# Substitutions in a minibinder against an HxlR-family regulator

The target is a bacterial transcriptional regulator of the HxlR family.

Target sequence: MTYDEFLQAVKTNTLPEISREHPVTQALVMLQGKWKNHILYELLCHGRMRFGEIKKLVPEITNTMLAATLRELESYGLIHRIQYNEIPPHVEYYLTDKGKDLMPVYYEIFKWAYMHLNDSHAKEPGNT

Starting binder sequence: SLEELERLYKEALSLAKTPNDKFYIRFFYHMAKFMAERSGEGDKEKIYKEASENLRNILKKLQ

Backbone model:
Amino acid sequence: MTYDEFLQAVKTNTLPEISREHPVTQALVMLQGKWKNHILYELLCHGRMRFGEIKKLVPEITNTMLAATLRELESYGLIHRIQYNEIPPHVEYYLTDKGKDLMPVYYEIFKWAYMHLNDSHAKEPGNT
Amino acid sequence: SLEELERLYKEALSLAKTPNDKFYIRFFYHMAKFMAERSGEGDKEKIYKEASENLRNILKKLQ
């Protein structure tokens, strides 16, 4: 569906009923979370990464939160977890194609947020 | 132009003081390059131009 088709459907009240299980609703749930965008970004930039490597690049995340977030991302099919059969064994993470395809969506969200939610600018008298 | 994007990236990153600002600067830059690599020739220039505008806005905030 193109954006113009979406707008036409809104104007004519012909959008499909949206529910908790609708793919759009599920996508919005997948995007939620303090850490997901940063973890996905680092995997996009660096390829395959071990747990400790990811932790070093994501400020303030704890081991518990990183482990939980990685399990969540894997359950959504956004990352792969691969265990190498070595001694000692080690585990690496990397983006799926589905995960890579989500990154332009995050980019559009970041652009929109920077444009409209940028209250970090000091408000000045007479600024209209 | 990729050259202008690179210049703005380096300048913005050098002025950024918080981890959050540095993350946004790196994100806009690297995502622009990622999307440009997936795009046709005409779309690459549009992507670079848009990313450069985002970095200019960040620079204004940092200064």

All structures here are computed, so every effect on binding is a prediction and none is a measurement.

Round 1. R38H, A51M, I58W and K61Q are applied to the starting binder, which is the initial reference. R38 in helix 2 forms a salt bridge with target D101. In helix 3, I58 rests on target Y114, A51 grazes target Y107, and K61 brushes target Y114, N118 and S120. Predicted recognition of the target is poorer than in the reference, and the variant is dropped. It cannot be placed reliably. A lost salt bridge or added bulk could be responsible, but the effects are not separable.

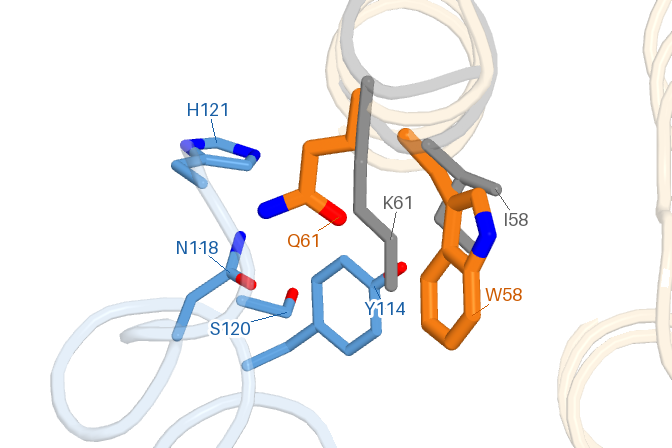
K61Q and I58W overlaid on the earlier design's pose near target Y114, N118, S120 and H121, with old side chains gray, new ones orange and target residues blue. The close-ups each come from a single predicted structure, whose polar contacts are dashed; the text follows the consensus of the predictions, so the two can differ.

Round 2. F23L and M35H alter helix 2, where F23 lies against target H38, Y41 and F110, and M35 against target P104 and Y107. The pair appears to impair predicted binding and is discarded. No dependable pose emerges. Losing an aromatic ring or putting a polar side chain on a nonpolar patch may each contribute.

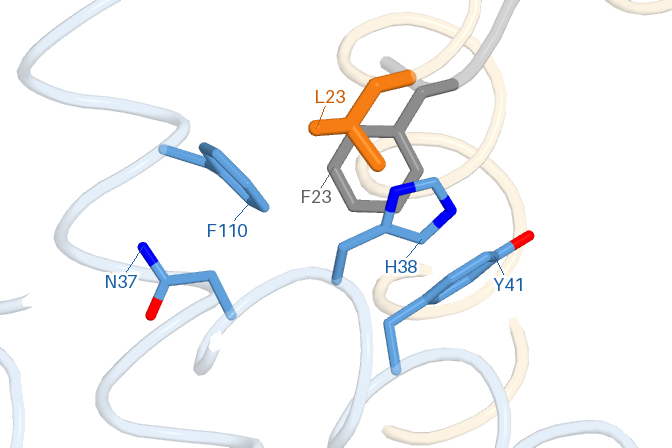
F23L beside target N37, H38, Y41 and F110.

Round 3. N57E replaces a helix 3 residue that has no lasting contact with the target. Predicted affinity is about maintained, and the reference stays. The variant's pose is uncertain, so contacts offer no explanation.

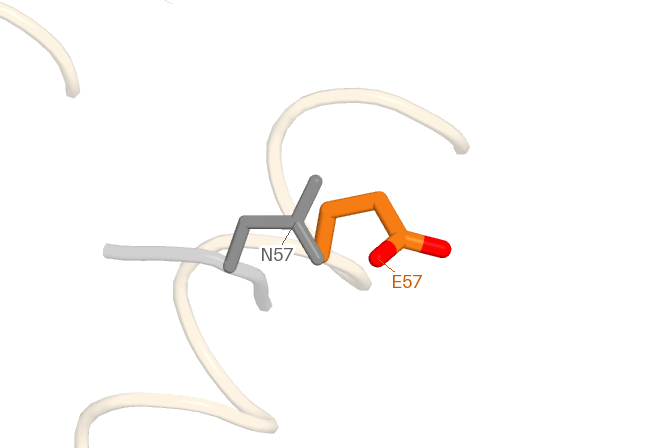
N57E, with no target residue near enough to be drawn.

Round 4. F34Y adds a hydroxyl to a helix 2 ring that touches target L44 and K100. The modelled complex binds about as tightly as the reference, which is retained. Tyrosine keeps the L44 contact but not the one with K100, suggesting that the ring is useful and the hydroxyl adds little.

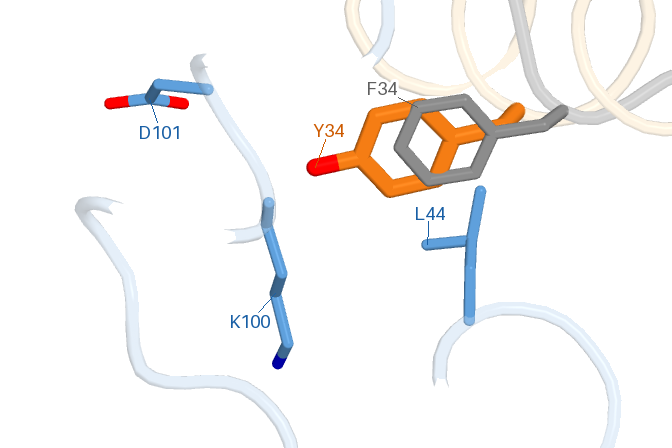
F34Y beside target L44, K100 and D101.

Round 5. H30F and M31Y change neighbors in helix 2. H30 hydrogen-bonds to target Y41 and touches C45, while M31 covers target M103, P104 and Y107. The pair is expected to leave binding roughly as is and is not kept. F30 retains only the C45 contact, and Y31 meets the same partners as methionine. Gains and losses elsewhere, including a new hydrogen bond from binder E50 to target Y107, may cancel out.

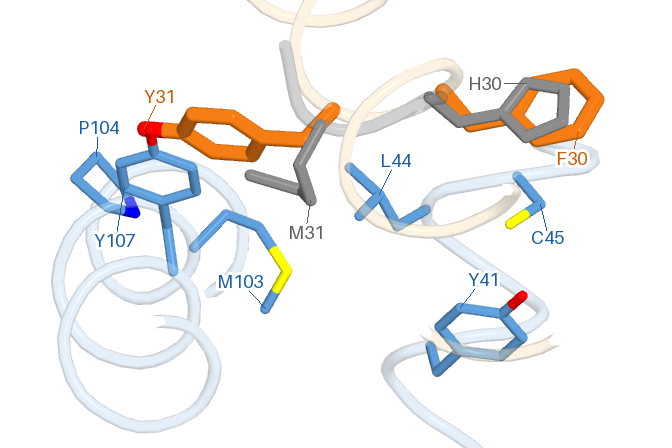
M31Y and H30F among target Y41, L44, C45, M103, P104 and Y107.

Round 6. F28A removes a helix 2 ring that contacts target Y107, F110 and K111. Predicted recognition is about equal to that of the reference, so F28 stays. Alanine reaches only Y107, and binder E50 loses its salt bridge to target K111. However, binder D21 now hydrogen-bonds to target Y114 and binder Y24 meets target K111, which may compensate.

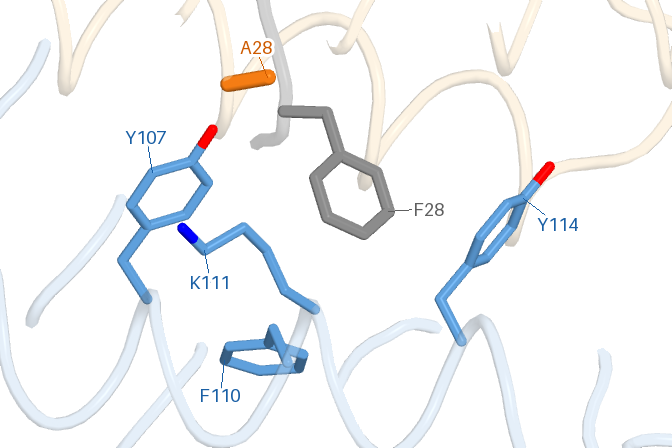
F28A beside target Y107, F110, K111 and Y114.

Round 7. M35I puts a branched side chain where methionine rests on target P104 and Y107. It appears to have little effect on predicted binding and is not adopted. Isoleucine touches the same residues, so either nonpolar shape seems to suit this patch.

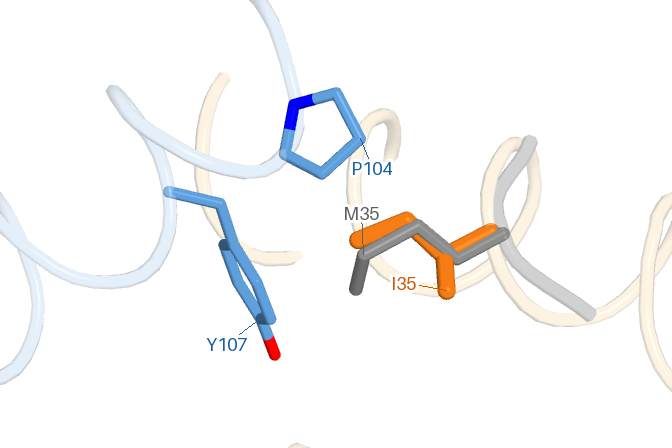
M35I beside target P104 and Y107.

Round 8. L5A in helix 1 is combined with E50D, N57E and K61R in helix 3. L5 and N57 make no persistent target contact, E50 pairs with target K111, and K61 only skims target Y114, N118 and S120. Predicted affinity improves, and this variant becomes the reference. D50 keeps the salt bridge and adds a hydrogen bond to target Y107. R61 lies against target Y114 and hydrogen-bonds to its backbone. A5 and E57 remain out of contact, and N57E alone changed little, so D50 and R61 are the likelier contributors, though neither is isolated here.

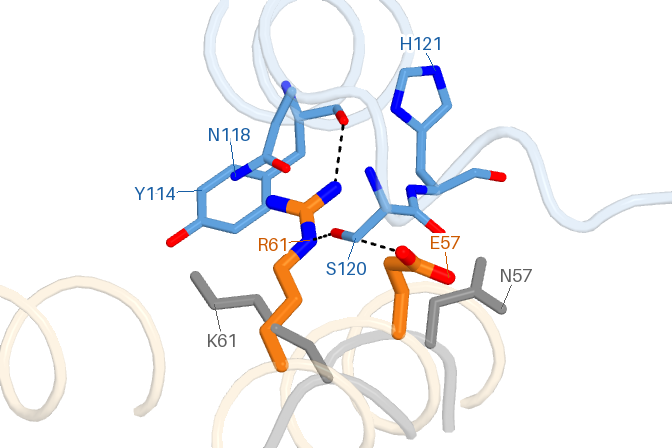
K61R and N57E near target Y114, N118, S120 and H121.

Round 9. N54V replaces a helix 3 asparagine that hydrogen-bonds to target Y107 and leans on K111. The modelled complex binds far more tightly than the reference, and the substitution is carried forward. Valine contacts target K111 and Y114, and the binder shifts. Binder R26, F27 and H30 gain packing on target Y41, N37 and C45, respectively, while binder F23, Y24 and F27 leave target F110, Y114 and Y107. A compact nonpolar group probably fits between the lysine's carbon chain and the tyrosine ring better than an amide does, reseating helix 2 as well.

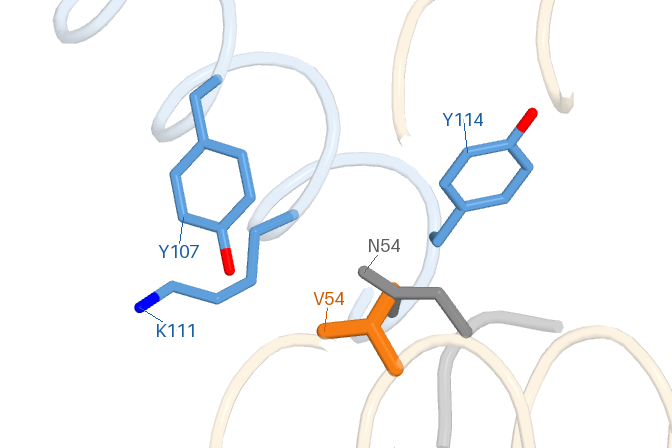
N54V beside target Y107, K111 and Y114.

Round 10. P19E, D50E, V54N and R61K are made together. P19 in helix 2 has no regular target partner, D50 pairs with target K111, and V54 touches target K111 and Y114. R61 rests on target Y114 and bonds to the backbone of Y114 and L117. The set is expected to weaken binding greatly and is rejected. E19 makes no contact and E50 keeps the salt bridge, but N54 loses Y114 and K61 loses the backbone bonds. The pose shifts, undoing the helix 2 gains of round 9. Reversing N54V is therefore a likely cause, though perhaps not the only one.

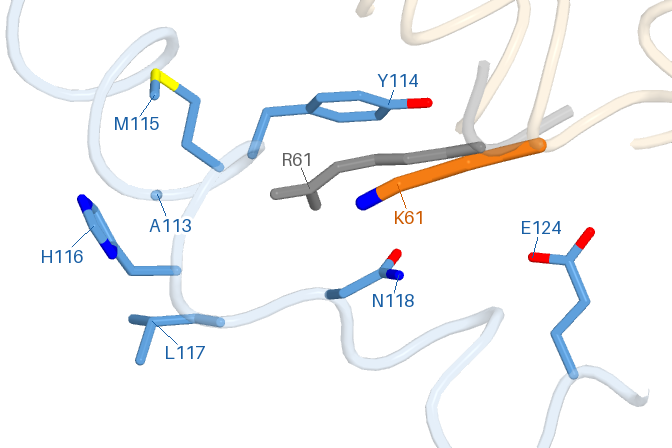
R61K near target A113 through N118 and E124.

Round 11. R61D alone reverses the charge of the residue that bonds to the backbone of target Y114 and L117. Predicted recognition is poorer than in the reference, and arginine stays. D61 hydrogen-bonds to target N118 instead, and helix 2 contacts rearrange. Arginine can donate hydrogen bonds to carbonyls where the target helix gives way to a loop, which the short, acidic aspartate cannot do.

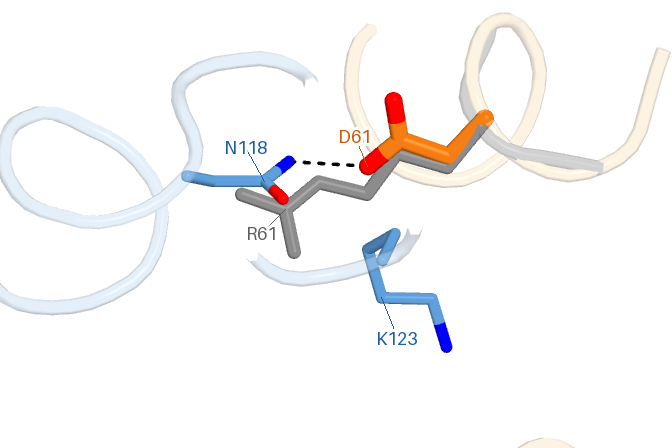
R61D near target N118 and K123, with the old binder overlaid on the new pose.

Round 12. I47G removes a helix 3 side chain that makes only glancing contact with target Y107. It appears to impair predicted binding severely and is discarded. Glycine has no stable target contact, and binder R26, F28 and H30 lose packing on target Y41, F110 and C45, respectively. The direct loss seems too small to explain the result. Glycine may instead loosen helix 3 and its support of helix 2.

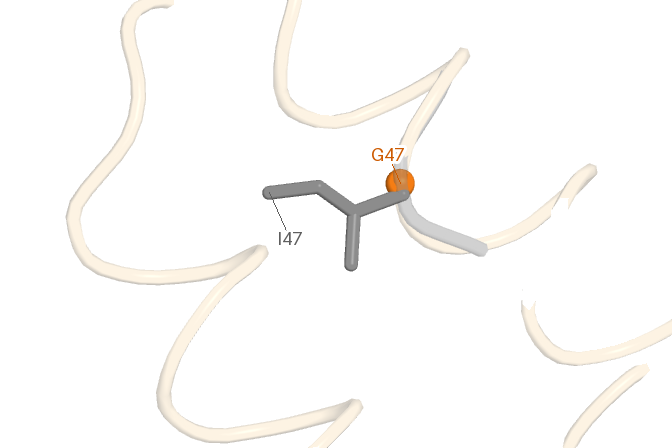
I47G, with the old binder overlaid on the new pose and no target residue near enough to be drawn.

Round 13. F23S, F27K, H30Q and F34L run along helix 2. On the target, F23 touches N37, H38 and Y41; F27 touches N37, Y41, M103, Y106 and F110; H30 touches Y41 and C45; and F34 touches L44, K100 and M103. Predicted affinity worsens sharply, and the reference stands. The variant has no trustworthy pose. Stripping these rings from a largely nonpolar interface is a plausible cause, but no single substitution can be blamed.

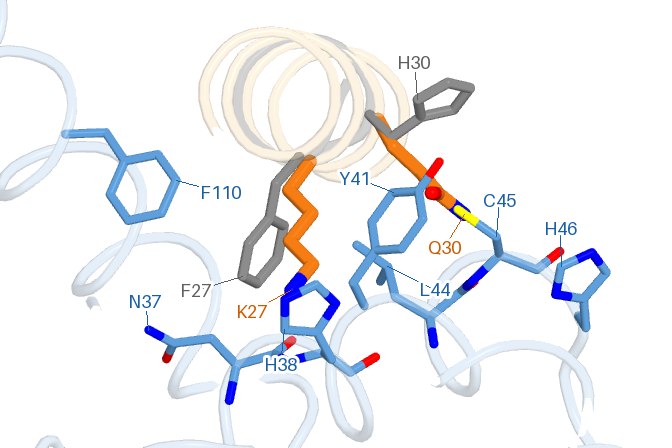
F27K and H30Q overlaid on the earlier design's pose near target N37, H38, Y41, L44, C45, H46 and F110.

Round 14. N20Q and F27N pair a helix 2 position that lacks steady contacts with the ring set among target N37, Y41, M103, Y106 and F110. The modelled complex binds far less tightly than the reference, and both are dropped. Q20 stays out of contact. N27 hydrogen-bonds to target N37 and still meets Y41 and F110, but no longer reaches M103 or Y106. Binder F23 and F34 also lose contacts. The new hydrogen bond probably cannot replace the surface a phenyl ring buries.

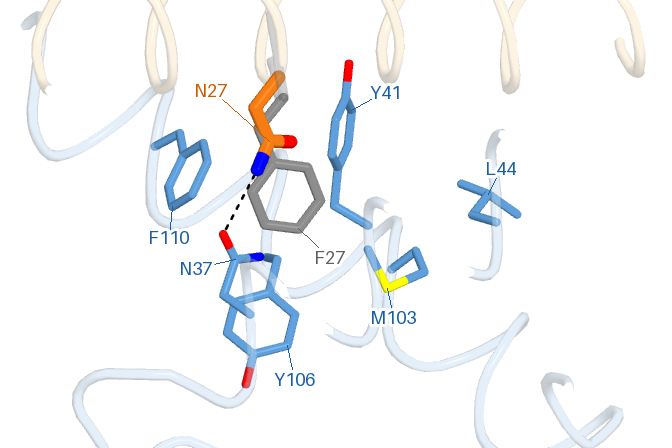
F27N among target N37, Y41, L44, M103, Y106 and F110.

Round 15. F34L and R61L affect opposite ends of the interface, where F34 touches target L44, K100 and M103, and R61 bonds to the backbone of target Y114 and L117. The pair is expected to weaken binding and is not kept. L34 reaches only L44, while L61 rests against target N118 without hydrogen bonding. Losing arginine may suffice, as in round 11, so the cost of F34L is unclear.

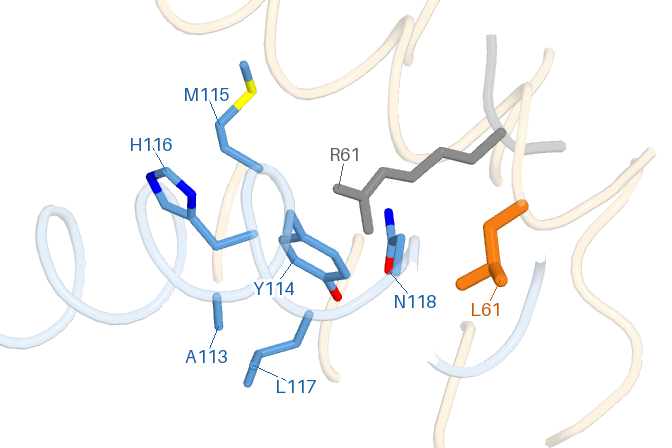
R61L near target A113 through N118.

Round 16. L2A changes a helix 1 residue with no sustained target contact, and M31L replaces the methionine lying on target M103, Y106, Y107 and F110. Predicted recognition is greatly improved, making this variant the reference. L31 keeps those partners and adds target L44, while binder Y24 gains a hydrogen bond to target N37. Branched leucine may fill this hydrophobic site more snugly than flexible methionine. A2 remains out of contact, so M31L is the likelier cause, although it is not tested alone.

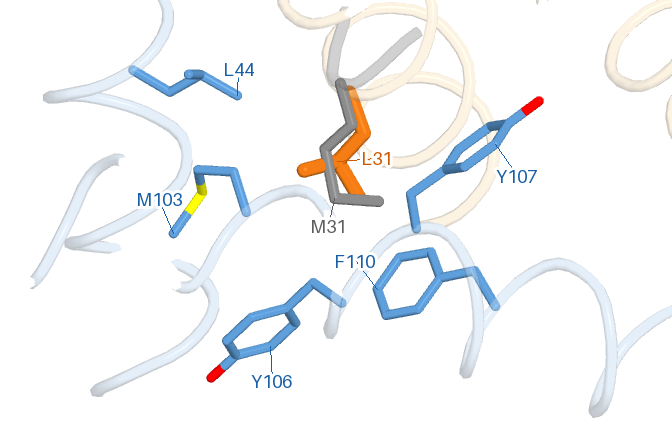
M31L among target L44, M103, Y106, Y107 and F110.

Round 17. F23W, I25K, H30M and L31M all fall in helix 2. F23 meets target N37, H38 and Y41, I25 grazes target Y114, H30 touches target Y41 and C45, and L31 spans target L44, M103, Y106, Y107 and F110. The set appears to impair predicted binding markedly and is rejected. W23 and M30 keep their predecessors' partners, and K25 forms a backbone hydrogen bond with Y114. M31 loses L44 and M103, and the bond from binder Y24 to target N37 disappears. This fits a preference for leucine at 31, though the other substitutions may share the cost.

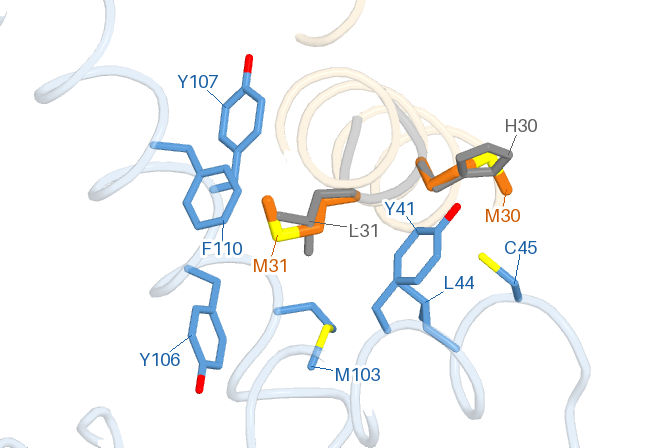
L31M and H30M among target Y41, L44, C45, M103, Y106, Y107 and F110.

Round 18. L31R, A32I and M35L in helix 2 accompany E53K in helix 3. L31 occupies the hydrophobic site around target M103 and Y106, A32 touches target Y107, M35 covers target P104 and Y107, and E53 brushes target M115. Predicted affinity falls steeply, and the reference is unchanged. No pose can be assigned with confidence. Burying a charge at 31 is a likely problem, and isoleucine may crowd Y107.

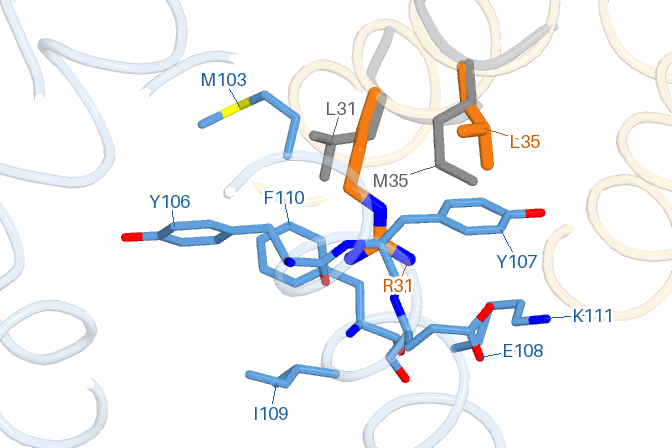
L31R and M35L overlaid on the earlier design's pose near target M103 and Y106 through K111.

Round 19. G42K adds a charged side chain at a helix 3 position with no consistent target contact. The modelled complex binds about as tightly as the reference, so glycine is retained. Lysine also finds no partner, which probably explains the similar outcome.

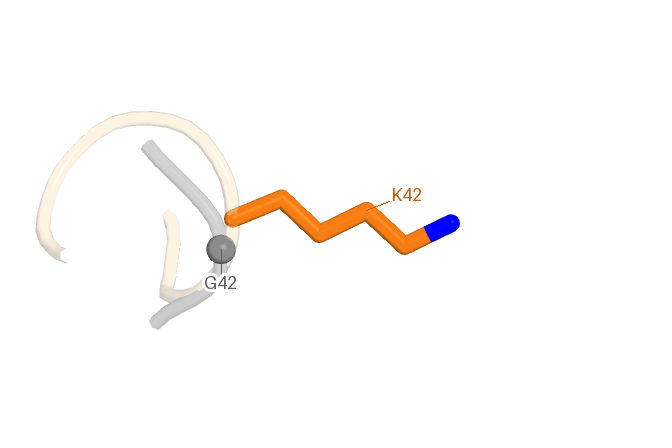
G42K, with no target residue near enough to be drawn.

The best design overall is the round 16 variant, which carries L2A, L5A, M31L, E50D, N54V, N57E and K61R. It has a confidently modelled interface and is predicted to bind far better than the starting binder.

Final binder sequence: SAEEAERLYKEALSLAKTPNDKFYIRFFYHLAKFMAERSGEGDKEKIYKDASEVLREILKRLQ

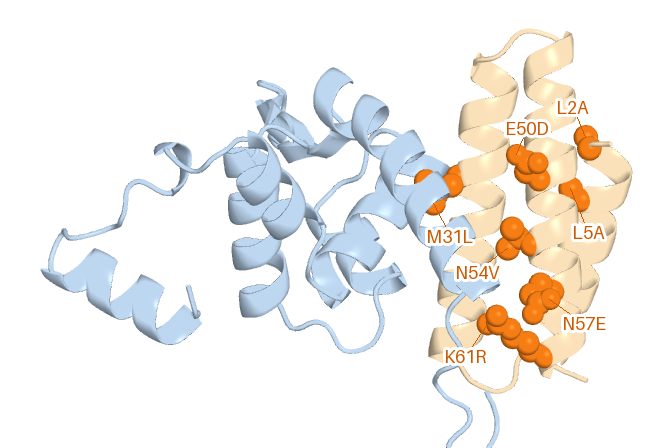
The whole final complex, with the target pale blue, the binder pale orange and side chains that differ from the start shown as orange spheres.

The predictions favor a mostly nonpolar helix 2 laid across target Y41, L44, M103, Y106, Y107 and F110. Its center is best served by an aromatic ring at binder position 27 and leucine at 31, flanked by rings at 23 and 34 and a nonpolar side chain at 35. Tyrosine at 34, isoleucine at 35 and even alanine at 28 are tolerated, but only the earlier pose is tested with them.

On helix 3, the predictions favor valine at 54 against target K111, Y114 and M115, arginine at 61 for the backbone of target Y114 and L117, and isoleucine at 47, probably for support. Salt bridges from binder R38 to target D101 and from binder D50 to target K111 border the nonpolar center. The predictions argue against polar or charged residues at 27 and 31, although those appear only in combined substitutions, and against asparagine at 54, aspartate at 61 and glycine at 47.